# Minibinder variants against a DUF1508 domain-containing protein

The target is a DUF1508 domain-containing protein from Flavobacteriaceae.

Target sequence: MGTLVISKKENNQYKYTYNNRKGNVIFTSNSYLSKAHCLSEINVIKRNFSIIKFIHYRTPAGKLFFKVNVNDHILGVSRKFTTPLLMEKGVNDLKNNFVNSEVLDFTEDVFSNFPEDVFSTNNI

Starting binder: DEPEDDDAEVEALVEELAAISPPHREVARENAGRSLMTILYASLGVLSASKRRKHKRQFMRTAERGSSFDAFKVMVEGLKADAAAD

Structure prediction before any mutation:
């Protein structure tokens, strides 16, 4: 089980991260001009999850990372991993948990339970 | 890399949080088995606005310099200190 955390960058743009159960960041999104764009992009990945690609990279120091691609558009970048097994574990964590992850808004200074109807796809 | 080790560390930190005060105990109970970010978010929600901003800011700075798990440990220690100051 993981979480999607929206936060505000020092340049006043917004991003989200996918975090594992222990709270460690696995994947960091691109930056967006508004919180609404962050939420929309989360939904893009959720709706298109069956066609998402993980593109693998290696740093000169020998560490590994991946980027997430939908329709030839890169949506963000993973943390660095020391081994292919650890990177694959990160990929599998994201694959198994992203769609059902809770969205947490870390941009506000007032914290309460989110209304389920605001963040669910159903807006009932 | 052992799954049990990761879960044990999470549960130990949640027990520390639960011991701080009745509101934090209820947060830990209501969110049992959930991720640390969810529990952290709920835990900040029982604080005053100024305490929330203080602990959120400290968490974000610590997580940038190290691991998010270590930042959680630091935040719990800060919450203990705040409760003791009452």
């Amino acid at each position: 089980m993981g979480t999607l955390v929206i936060s505000k960058k020092e340049n006043n743009q917004y991003k989200y991260t996918y975090n594992n159960r222990k709270g460690n960041v696995i994947f960091t999104s691109n930056s967006y001009l508004s919180k609404a764009h962050c939420l929309s992009e989360i939904n893009v990945i959720k709706r298109n999850f069956s066609i998402i690609k993980f593109i693998h990279y290696r740093t000169p120091a020998g560490k590994l990372f991946f980027k997430v691609n939908v329709n030839d558009h890169i949506l963000g970048v993973s943390r660095k991993f020391t081994t292919p097994l650890l990177m694959e574990k990160g990929v599998n964590d994201l694959k198994n948990n992203f769609v059902n992850s809770e969205v947490l808004d870390f941009t506000e200074d007032v914290f309460s339970n989110f209304p389920e109807d605001v963040f669910s796809t159903n807006n009932i | 890399d052992e799954p049990e080790d990761d879960d044990a560390e999470v549960e130990a930190l949640v027990e520390e949080l639960a011991a701080i005060s009745p509101p934090h105990r209820e947060v830990a109970r209501e969110n049992a088995g959930r991720s640390l970010m969810t529990i952290l978010y709920a835990s900040l929600g029982v604080l005053s606005a100024s305490k929330r901003r203080k602990h959120k800011r400290q968490f974000m700075r610590t997580a940038e310099r190290g691991s998010s798990f270590d930042a959680f440990k630091v935040m719990v220690e800060g919450l203990k200190a705040d409760a003791a100051a009452d």

Every structure and binding outcome described here is predicted by computation rather than measured.

## Helix 3 and its approach loop

The first mutant carries Y41S. In the starting design, the initial baseline, Y41 of helix 3 lies against target L104, D105, F106, F111 and F114 and hydrogen-bonds to the D105 backbone. The predicted effect is neutral, and the baseline stands. Serine keeps no lasting contact, and binder R34, R52 and K56 lose polar interactions. The tyrosine thus seems less important than its contacts suggest.

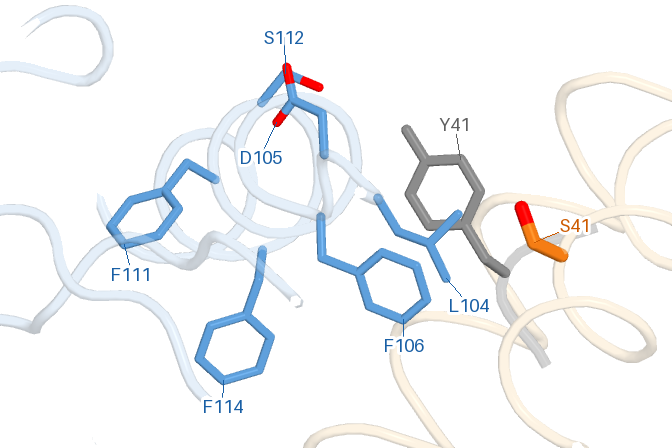
Y41S beside target L104, D105, F106, F111 and F114, with the old side chain gray, the new one orange and target residues blue. These views use one predicted model apiece and draw its polar contacts as dashes; the text goes by what most predictions agree on, which may be fewer bonds.

S35L alters the loop serine just before helix 3, which rests against target R21. The calculation strongly disfavors this mutant. No reliable binding pose emerges, so the idea that leucine crowds a tight site is only an inference.

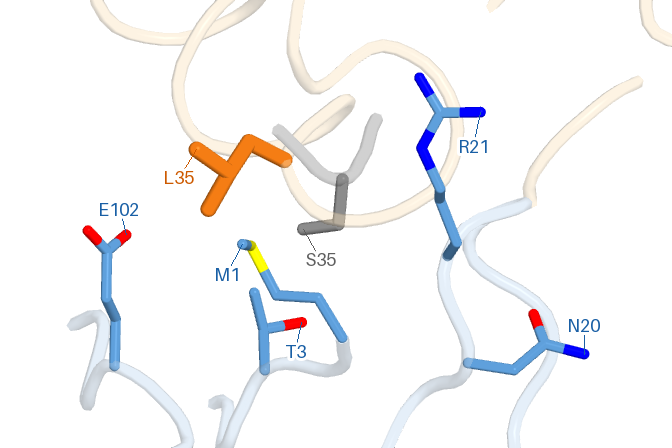
S35L overlaid on the baseline pose, near target M1, T3, N20, R21 and E102.

## The N-terminal segment and helix 3

D5P and Y41H are made together. Binder D5, in the N-terminal loop, has no stable partner, whereas Y41 covers the target patch around F106. The result is a predicted gain, and this mutant becomes the baseline. In a shifted pose, the P5 backbone hydrogen-bonds to target K22, while H41 retains target L104, F106 and the bond to D105. Binder D1 and E4 gain hydrogen bonds to target T82 and N20, respectively. Proline may stiffen the loop usefully, although neither change is tested alone.

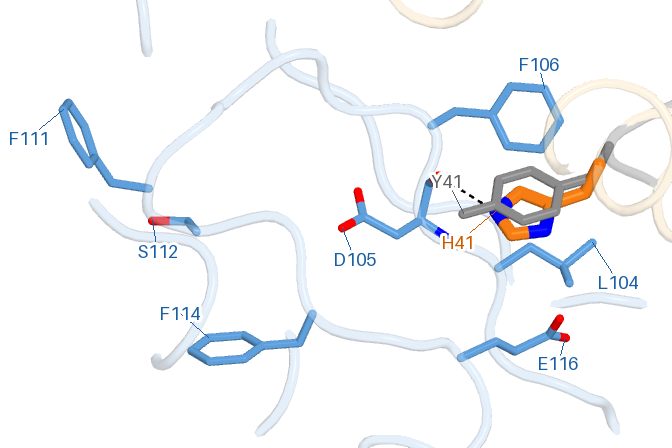
Y41H with target L104, D105, F106 and neighboring residues.

D1F and E4L replace two loop acids: D1 contacts target T82 and L86, and E4 contacts target N20 and K22. The predicted effect is negative. F1 finds no lasting partner, and L4 lies against target N24. Neither side chain can hydrogen-bond as the acids do with T82 and N20, which may account for the loss.

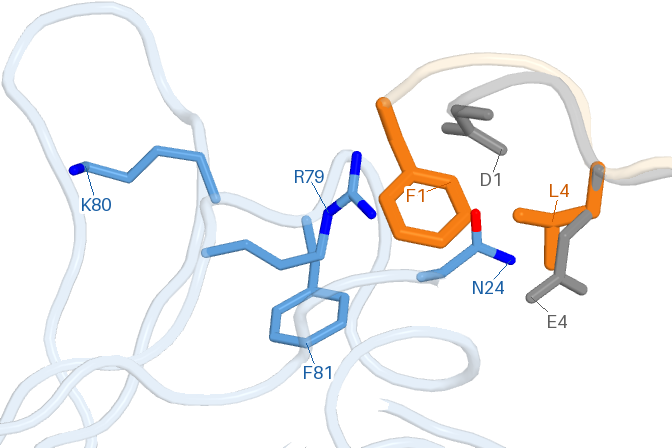
D1F and E4L near target N24, R79, K80 and F81, with the old binder overlaid on the new pose.

E2M and D7A remove the acids that form salt bridges from the loop to target R79 and from helix 1 to target R21 and K22. This pair is disfavored by the calculation. The pose moves, M2 only grazes R79, and A7 is disengaged. Poorer charge complementarity with these basic residues is a plausible cause.

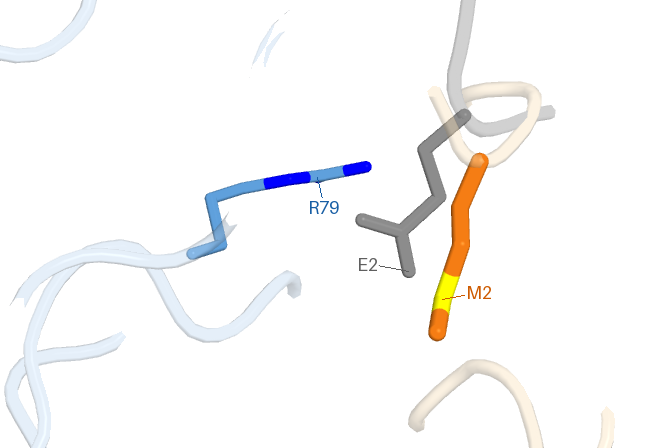
E2M beside target R79.

## Helices 3 and 4 along the target strands

T38Q and H41K both lie in helix 3, where T38 hydrogen-bonds to target E102 and H41 meets target L104, D105 and F106. The calculation shows no clear preference, so neither change is kept. Q38 preserves the E102 bond and reaches target T3, while K41 lies along target L104, F106 and F111 without the D105 bond. Gains and losses may offset each other.

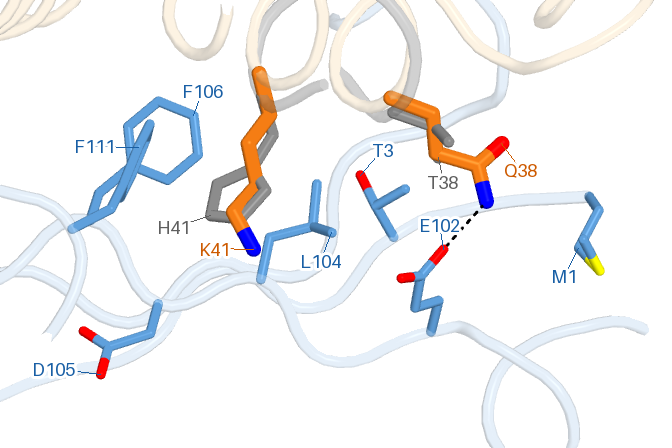
T38Q and H41K with target T3, E102, L104, D105, F106 and F111.

E4N is combined with L40W. Binder E4 hydrogen-bonds to target N20 and touches K22, while L40 in helix 3 has no persistent contact in this baseline. A large predicted loss follows. The binder cannot be placed with confidence, so contacts offer no explanation, though tryptophan may be too bulky here.

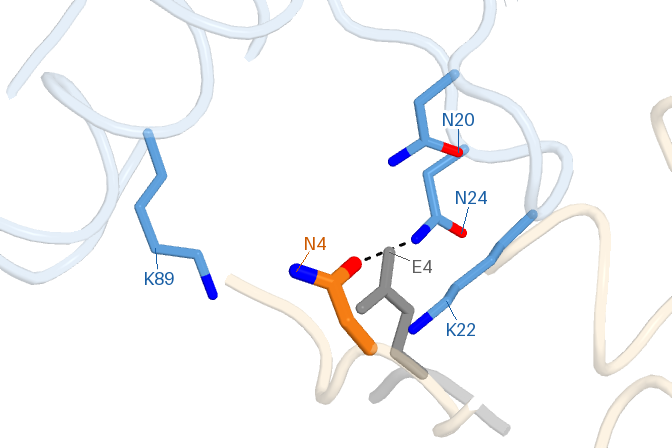
E4N among target N20, K22, N24 and K89.

M37L and L40N alter that same leucine and a helix 3 methionine nestled among target T3, V5, N19 and F106. The predicted effect is strongly negative. L37 reaches only target N19 and G23, and N40 merely brushes F106. Branched leucine may lack methionine's reach across the strands, although a polar residue at position 40 could also be costly.

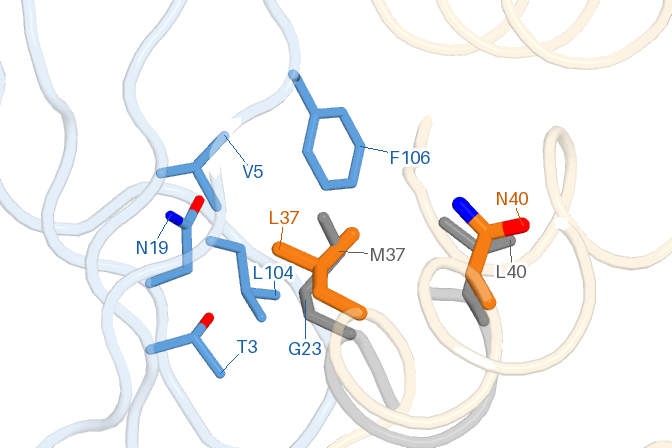
M37L and L40N with target T3, V5, N19, G23 and F106.

H41W and R57F replace the histidine beside target L104 and F106 and a helix 4 arginine that forms a salt bridge with target E108. The mutant is heavily disfavored by the calculation. W41 touches target L104, D105, F106 and V110 but lacks the backbone hydrogen bond, and F57 has no steady partner. Added bulk, lost polar contacts or both may be responsible.

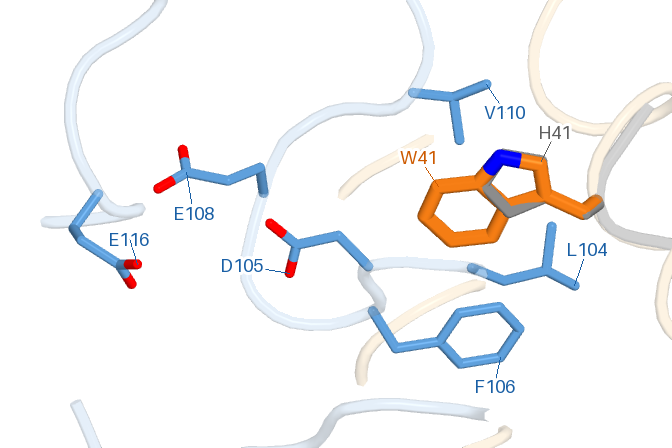
H41W near target L104, D105, F106, E108 and V110.

## Around target K22 and F106

V10I lengthens a helix 1 valine that makes no sustained target contact in the baseline. The predicted gain is large, and I10 joins P5 and H41 in the new baseline. Isoleucine rests against target K22, and binder L36 now also meets target G23. The extra carbon probably improves packing along the nonpolar stem of the lysine, outweighing the lost salt bridge between binder D7 and K22.

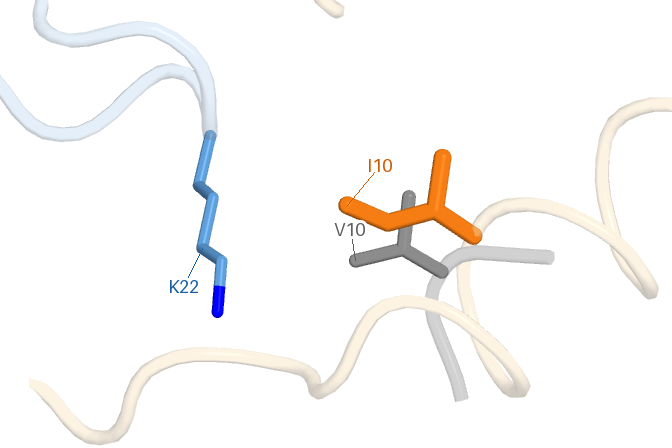
V10I beside target K22.

K56N and S68N involve helices 4 and 5. Binder K56 hydrogen-bonds to the backbone of target F106 and E108, and S68 to that of target G23. The calculation favors the pair, and both enter the baseline. N56 keeps the F106 bond, while N68 keeps the G23 bond and adds one to target N19. Binder L44 and M60 also close onto F106. The amides may seat the helices more snugly, but their separate contributions are unresolved.

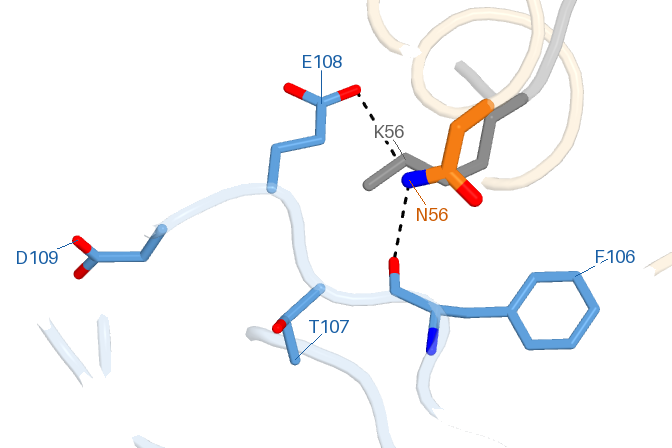
K56N with target F106, T107, E108 and D109.

## The binder loops and adjoining helices

E2D and R53Y change a loop residue lying against target R79 and a helix 4 residue that skims target E108. The outcome is a large predicted loss. Y53 meets target N113 in an altered pose, and binder N56, F59 and M60 all lose their hold on target F106. That disruption is a likely cause.

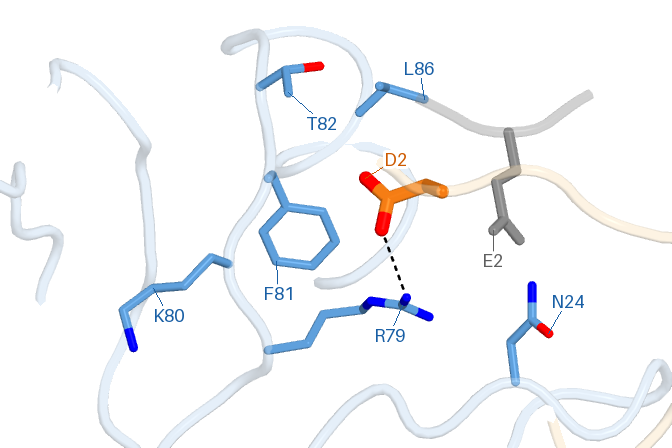
E2D near target N24, R79, F81 and T82.

S35W and M37V act at the start of helix 3. Binder S35 touches target R21 and hydrogen-bonds to the M1 backbone, while M37 spans target T3, V5, N19 and F106. The calculation strongly disfavors the combination and yields no dependable pose. Together with the earlier mutants at these positions, this suggests a need for a small residue at 35 and a long one at 37.

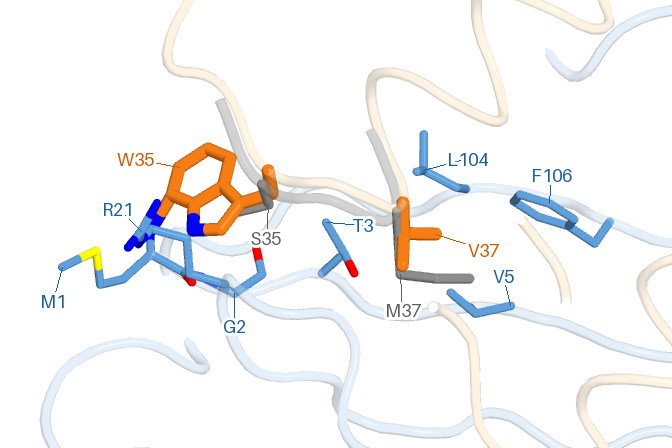
S35W and M37V with target M1, T3, V5, R21 and F106.

D1Q accompanies R53K. Binder D1 touches target F81, T82 and L86 and hydrogen-bonds to T82, while R53 is in marginal contact with target E108. The prediction is essentially unchanged, and the baseline stays. Q1 has no lasting contact, and K53 settles against E108. Either the terminal contacts matter little or the lysine compensates.

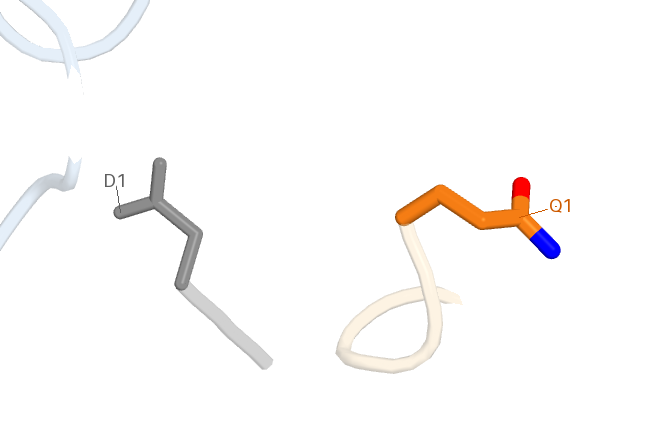
D1Q with the old binder overlaid on the new pose and no target residue near enough to draw.

E2D is next paired with R57I, changing the residues that meet target R79 and E108. There is no clear predicted gain or loss, and neither is retained. D2 forms a salt bridge with R79, whereas I57 gives up the one with E108. This tolerance points toward R53Y and H41W as the costlier changes in their respective pairs, without proving it.

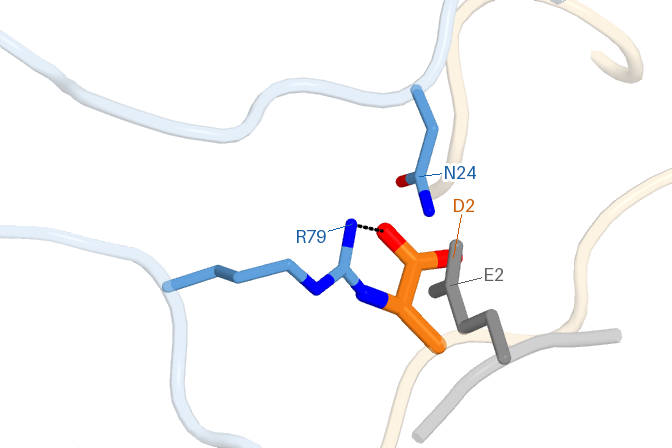
E2D beside target N24 and R79.

E2R reverses the charge of the residue lying against target R79. Its predicted effect is negligible, leaving the baseline in place. R2 makes only glancing contact with R79, and a flexible terminus may let the like charges avoid each other.

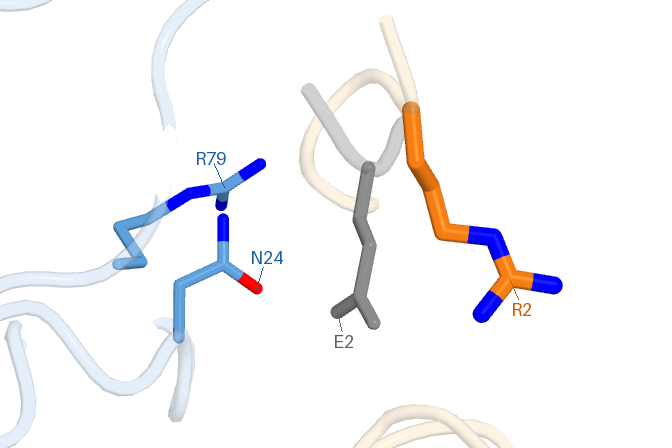
E2R beside target N24 and R79.

L36K replaces a helix 3 leucine that contacts target K22 and G23 and shares a backbone hydrogen bond with target R21. The predicted effect is strongly negative. K36 keeps that bond and the K22 contact but loses G23, and binder E4 and P5 lose their bonds to target N20 and K22. A positive charge probably suits this basic loop poorly.

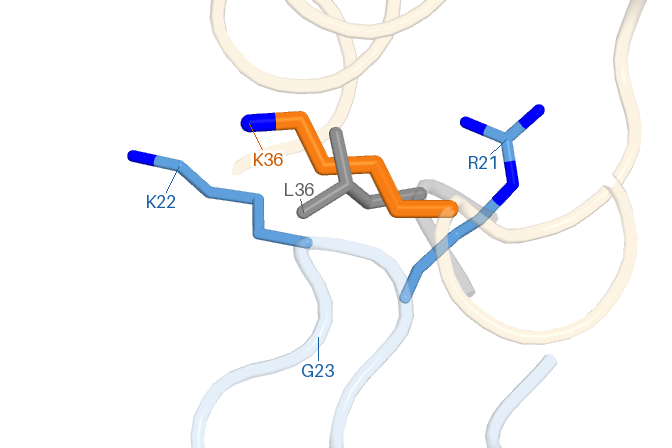
L36K with target R21, K22 and G23.

## The whole interface

The best design carries D5P, V10I, Y41H, K56N and S68N. The calculation strongly favors it over the start and models its interface with confidence.

Final binder: DEPEPDDAEIEALVEELAAISPPHREVARENAGRSLMTILHASLGVLSASKRRKHNRQFMRTAERGSNFDAFKVMVEGLKADAAAD

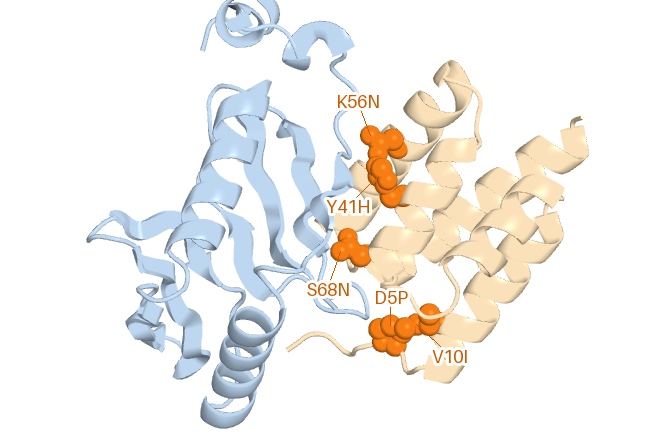
The final complex, with the target pale blue, the binder pale orange and side chains that differ from the start as orange spheres.

The predictions favor a binder that holds both the target's N20–N24 loop and the surface around its F106. At the loop, the clearest preferences are for nonpolar binder I10 and L36 against target K22, and a small binder S35 beside target R21. Paired changes lend weaker support to acidic E4 and D7, proline at 5 and a hydrogen-bonding amide at 68. Around target F106, the favored binder offers a long, flexible M37, nonpolar L40, L44, F59 and M60, and a hydrogen bond from N56 to the target backbone.

Binder position 2 is permissive, and position 41 accepts several side chains, though perhaps not tryptophan. The predictions argue against bulk at 35, positive charge at 36, shorter branched residues at 37, and changes that draw helix 4 away from target F106.